The target was a Pseudomonadota protein containing an abortive infection protein-like C-terminal domain, and the sequence used may represent only one domain of it. The site, approached here by a nanobody (VHH), consisted of helical surfaces and adjoining loops.

Target sequence: MNLPFSSFGPPLSGKTLLALGEAAEAQFDSTDWTKFAYEVDEANLICNHPRLLRSLSFGDTDYGECVLQVVRHLQNNRPSALGALAQRPKIRTWIEENAPDAALELGLGQAHVVGPLRTLSSSEVVDRALKDADHLLHTRGPVSCVDRLHTALHGYLRDLCGKAGLTFAPDASLTTLFKLLRTEHPSFKNLGPQDQEMARVLGSMAATVDALNTLRNRASVAHPNEALLGEPEAMLMVNITRSLFHYLEAKT

Starting nanobody: QVQLQESGGGLVQAGGSLRLSCAASGRTFGVRYMGWYRQAPGKEREFVATIFRSGAAGYADSVKGRFTISRDNAKNTVYLQMNSLKPEDTAVYYCAAGNYKRGETMYKGISSFDYWGQGTQVTVSS

Residues were numbered sequentially along each chain, without an antibody numbering scheme. The site mainly comprised two target segments, K15 to D29 and W94 to A99, together with T61. All structures and outcomes came from computational prediction, and none was confirmed by experiment. Each design was made from and compared with the template, meaning the best design up to that point, initially the starting nanobody.

The first design carried F52->Y + R53->N in CDR2. Binder F52 had rested against target E22, W94 and N98, and R53 had formed a backbone hydrogen bond to E22. The pair was predicted to be very harmful. No reliable binding pose emerged, so new contacts could not be assessed. The added tyrosine hydroxyl may have fitted poorly among close neighbours, although either edit could have been responsible.

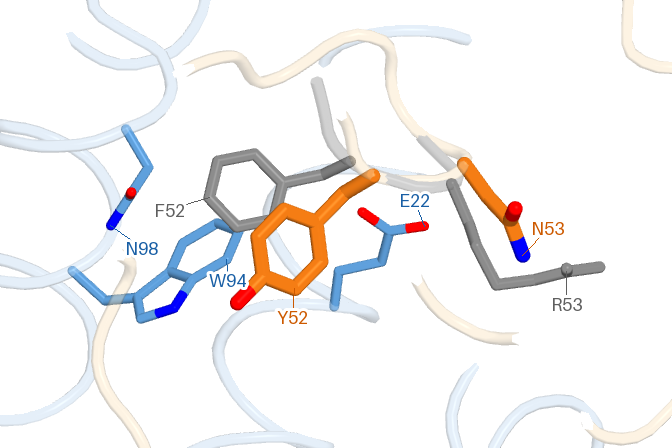
Close-up of F52->Y + R53->N, with the old side chains in gray, the new ones in orange and target E22, W94 and N98 in blue. Only one of the repeated predictions is pictured each time, with dashes for its possible hydrogen bonds; some don't hold up in repeat predictions, and the text doesn't count them.

Design 2 combined R32->I + Y107->L. In CDR1, R32 had made a salt bridge with target E25, while Y107 in CDR3 had hydrogen-bonded to target W94 and lain against both W94 and N98. This was a far poorer predicted binder, and it could not be placed on the target with confidence. Two aliphatic side chains had replaced a charge and a hydrogen-bonding ring, and either loss plausibly mattered.

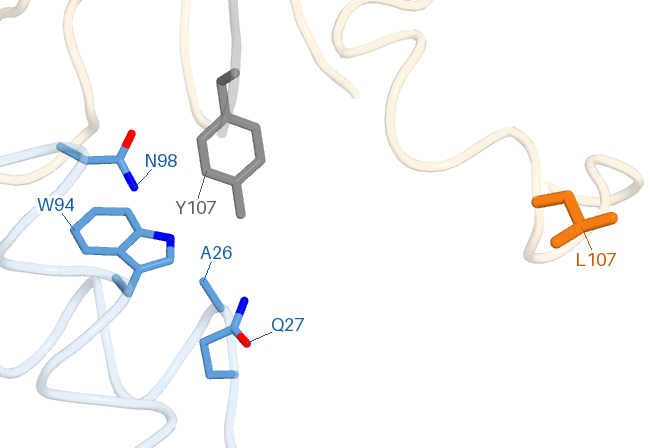
Y107->L, with the variant laid onto the template's pose beside target A26, Q27, W94 and N98.

Design 3 introduced R53->T + Y100->F. Binder R53 had reached target E22 through its backbone, and Y100 in CDR3 had hydrogen-bonded to E22 while covering E22, E25 and A26. The result was a better predicted binder and became the template. T53 kept the backbone bond and added another hydrogen bond to E22, whereas F100 gave up the tyrosine's bond and extended its packing to target W94. Elsewhere, binder F52 lost contact with E22, R102 lost a hydrogen bond to the backbone of target F28, and T105 parted from target T93. Threonine may have taken over the polar role while phenylalanine settled between the two target segments, but the edits were not tested separately.

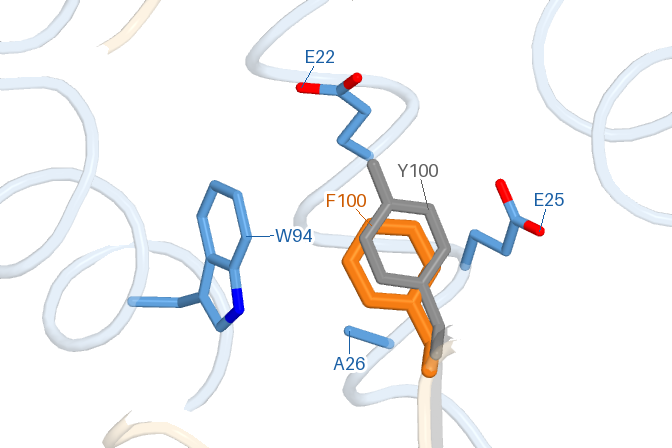
Y100->F among target E22, E25, A26 and W94, with the old binder laid onto the new pose.

The single edit G103->V altered a CDR3 glycine whose backbone was hydrogen-bonded to that of target A26. It was predicted to be strongly harmful and left no dependable pose. A bond between backbones requires a close approach, and the branched valine probably either obstructed that approach or disfavored a loop shape available to glycine.

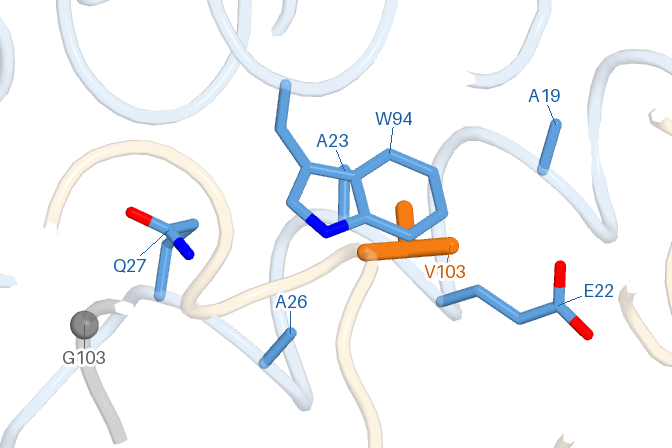
G103->V, with the variant placed on the template's pose near target E22, A23, A26, Q27 and W94.

In design 5, F52->M + K108->H replaced a ring lying against target W94 and N98 and a CDR3 lysine that formed a salt bridge with target E97. A much poorer predicted binder resulted, and its position on the target was uncertain. Methionine lacks a flat aromatic face and histidine is mostly uncharged at neutral pH, so both the packing and the charge pairing may have suffered.

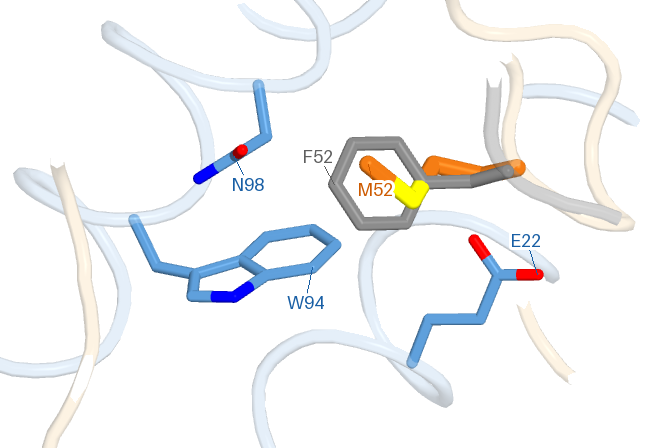
F52->M beside target E22, W94 and N98.

Design 6 applied F52->Y + T53->N. In the template, F52 touched target W94 and N98, and T53 held target E22 through both backbone and side chain. The edits were predicted to be highly harmful, with no trustworthy pose to inspect. The same two residues had now fared badly with either tyrosine or phenylalanine at binder position 100, which suggested a problem local to CDR2.

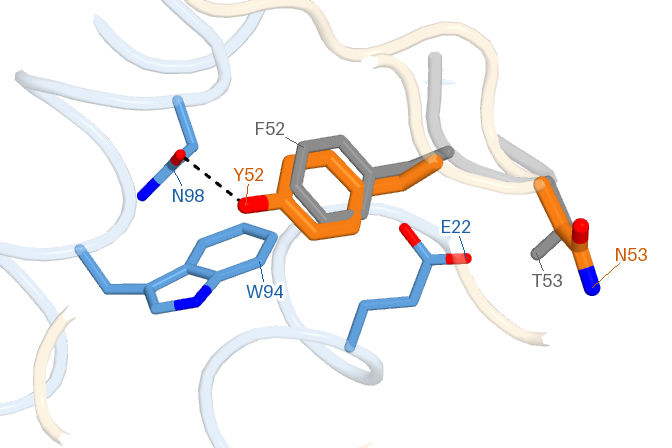
F52->Y + T53->N with target E22, W94 and N98.

Design 7 paired A56->S + T105->I. Binder A56 in CDR2 had sat against target A99, and T105 in CDR3 had made a backbone hydrogen bond to target N98. Together the edits were predicted to be harmless but brought no clear gain, and the template was retained. Both contacts survived, and I105 additionally touched target T93 and E97. A backbone bond can tolerate a change of side chain, which may explain its survival, but the added packing did not yield a better design.

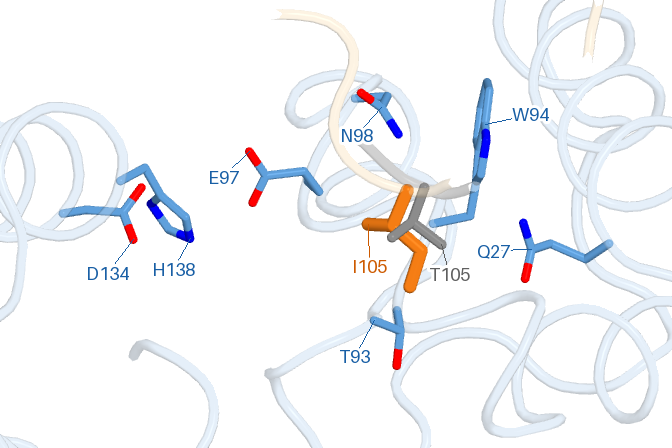
T105->I with target residues including T93, W94, E97 and N98.

Next, E104->R reversed the charge of a CDR3 residue whose backbone was hydrogen-bonded to target Q27. This design was a poorer predicted binder. The nanobody shifted, leaving R104 only grazing target A26. Binder R32 gained a salt bridge with target E22, and A56 met target W94 and N98, but F100 lost its packing against E22 and W94, and T105 lost its bond to N98. The new contacts apparently did not compensate for the loosening of CDR3.

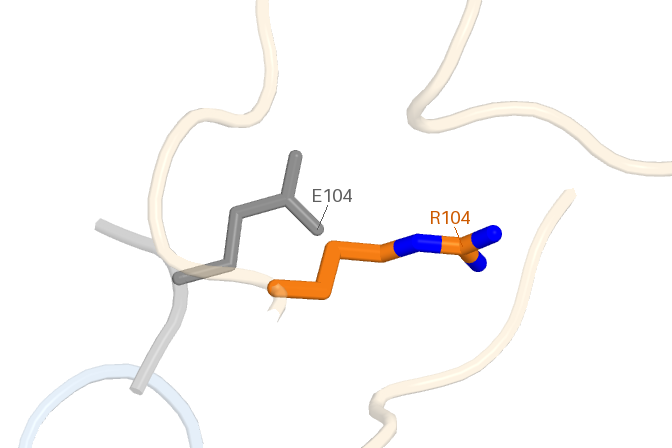
E104->R, with the old binder laid onto the new pose and no target residue close enough to be drawn.

Design 9 carried F29->T + R102->Y. Binder F29 in CDR1 had leaned on target T61, and R102 in CDR3 on target D29, both in loops of the target. The combination was predicted to be very harmful, and no convincing complex was obtained. Threonine may have been too short to reach T61, or the loss of a positive charge beside the acidic D29 may have been costly.

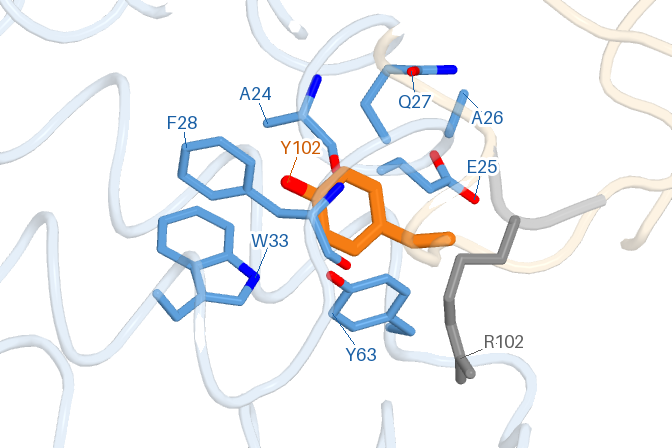
R102->Y, with the variant laid onto the template's pose near target E25, Q27, F28, W33 and Y63.

In design 10, S54->D + Y107->L changed a CDR2 serine that nestled against target L18 and A19 and hydrogen-bonded to E22 through backbone and side chain, along with the tyrosine at target W94 and N98. It was a far poorer predicted binder, without a reliable pose. Aspartate would have put a negative charge beside E22, making repulsion likely. However, Y107->L had also appeared in design 2 and could have accounted for both losses.

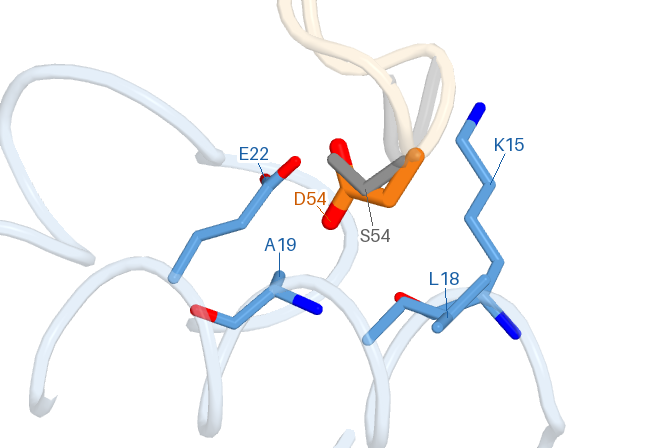
S54->D, with the variant placed on the template's pose beside target K15, L18, A19 and E22.

Design 11 joined F52->Y + G103->S, altering the ring at target W94 and N98 and the glycine bonded to the backbone of target A26. These edits were predicted to be severely harmful, and the pose could not be established. Every design altering either position had done badly, consistent with a tight fit at both, although only the glycine had been changed on its own.

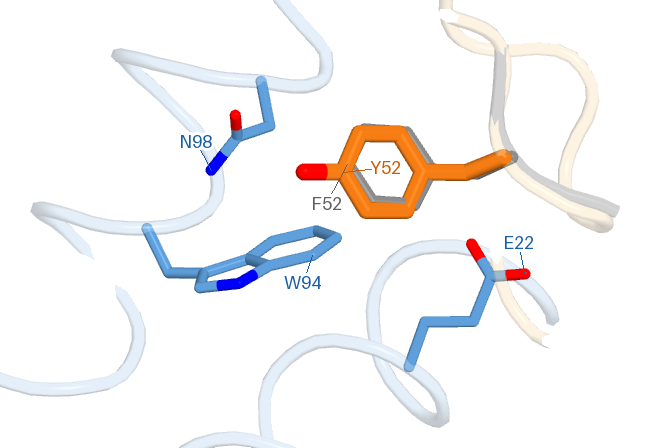
F52->Y, with the variant laid onto the template's pose near target E22, W94 and N98.

Design 12 made the edit A56->S alone, at the alanine touching target A99. It was predicted to be helpful and was carried into the new template. S56 still lay against A99 and showed no new hydrogen bond, so the contacts did not explain the gain. Comparison with design 7 suggested that T105->I had cancelled this benefit there.

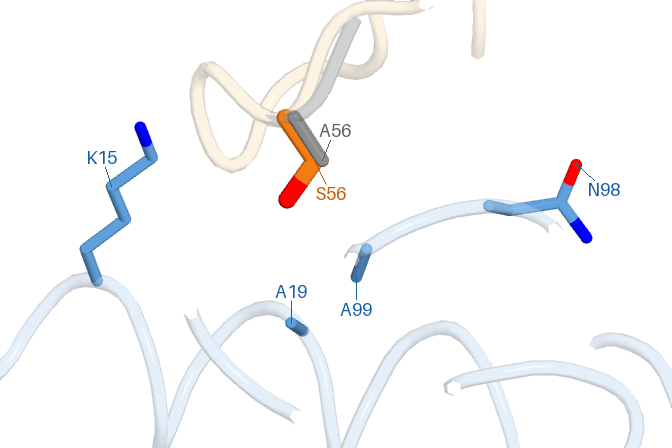
A56->S with target K15, A19, N98 and A99.

The edit G58->K placed a long, charged side chain at a CDR2 position that had no consistent contact with the target. The outcome was a much poorer predicted binder. K58 hydrogen-bonded to target N98, but the nanobody moved and the backbone bond between binder G103 and target A26 was lost. Accommodating the lysine probably displaced CDR3 from its close fit.

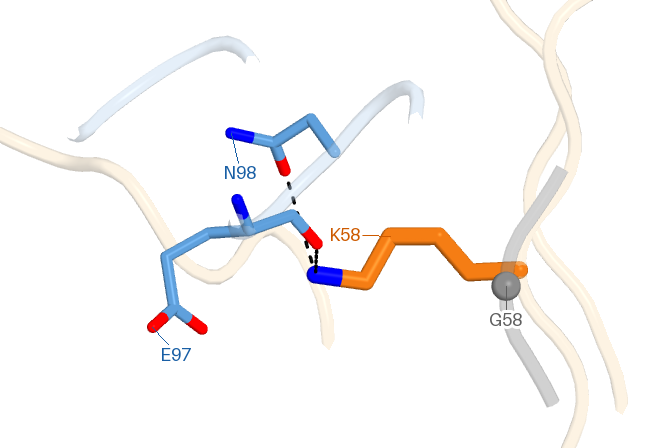
G58->K beside target E97 and N98.

Design 14 combined G55->Q + F100->H. Binder G55 in CDR2 had only brushed target K15, whereas F100 had spanned target E22, E25, A26 and W94. The pair was predicted to be strongly harmful and gave no credible pose. The smaller, more polar histidine may have filled the phenylalanine's place poorly, or the CDR2 turn may have needed its glycine.

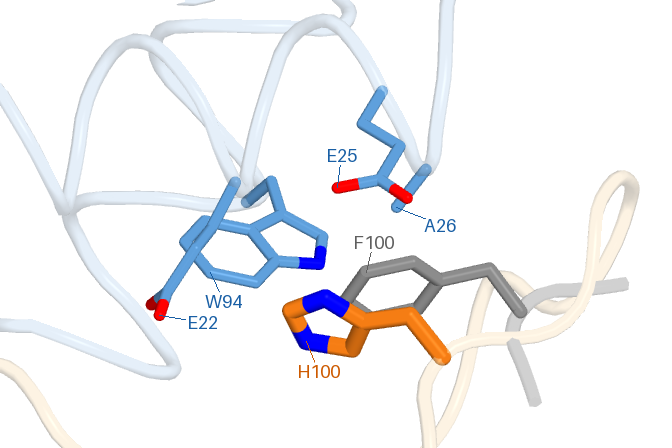
F100->H among target E22, E25, A26 and W94.

Design 15 introduced T53->R + M106->T. Binder T53 had bonded to target E22 through backbone and side chain, and M106 in CDR3 had rested on target E97. This was a better predicted binder and became the template. The restored R53 kept only the backbone bond, and T106 maintained the contact with E97. A small polar residue may have suited the glutamate better than methionine did, or arginine may have complemented the acidic site, but the contacts did not distinguish these explanations.

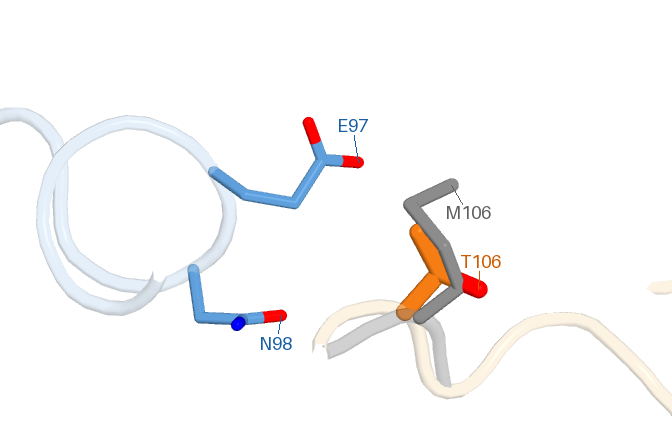
M106->T beside target E97 and N98.

Design 15 was the best overall. It differed from the start by A56->S + Y100->F + M106->T and was a far better predicted binder, with an interface modelled at moderate confidence.

Final nanobody: QVQLQESGGGLVQAGGSLRLSCAASGRTFGVRYMGWYRQAPGKEREFVATIFRSGSAGYADSVKGRFTISRDNAKNTVYLQMNSLKPEDTAVYYCAAGNFKRGETTYKGISSFDYWGQGTQVTVSS

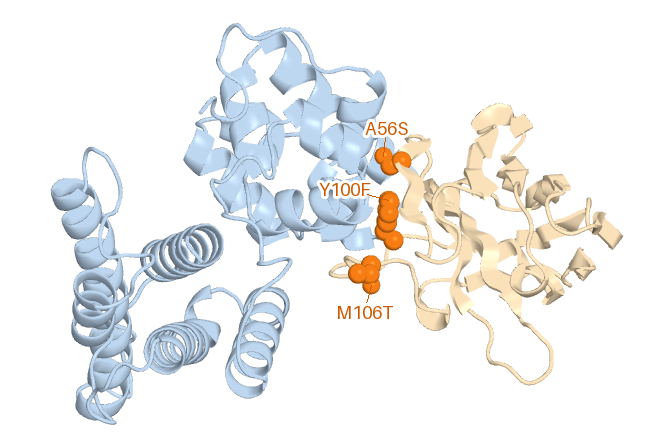
The whole final complex, with the target in pale blue, the binder in pale orange and the side chains that differ from the start as orange spheres.

Overall, the predictions favored a binder that set aromatic residues, F52, F100 and Y107, around target W94, with F52 and Y107 also covering target N98. The target's acidic helix face was met by the backbone of binder residue 53, as either arginine or threonine, by a small neutral S54 at E22, and by a positive R32 at E25. Glycine at binder position 103 allowed a backbone bond to target A26, while the backbones of E104 and T105 engaged target Q27 and N98. Around this core, the favored design placed small polar S56 and T106 against target A99 and E97, F29 against target T61, and R102 against target Q27 and D29.

Single edits gave the clearest guidance, supporting serine at binder position 56 and arguing against valine at 103, arginine at 104 and lysine at 58. Paired edits argued less specifically against replacing F52 or Y107, putting histidine at 100, adding an acid beside target E22, or removing the binder's positive charges at 32, 102 and 108. The predictions favored preserving the close fit of CDR3 over gaining new contacts that shifted it.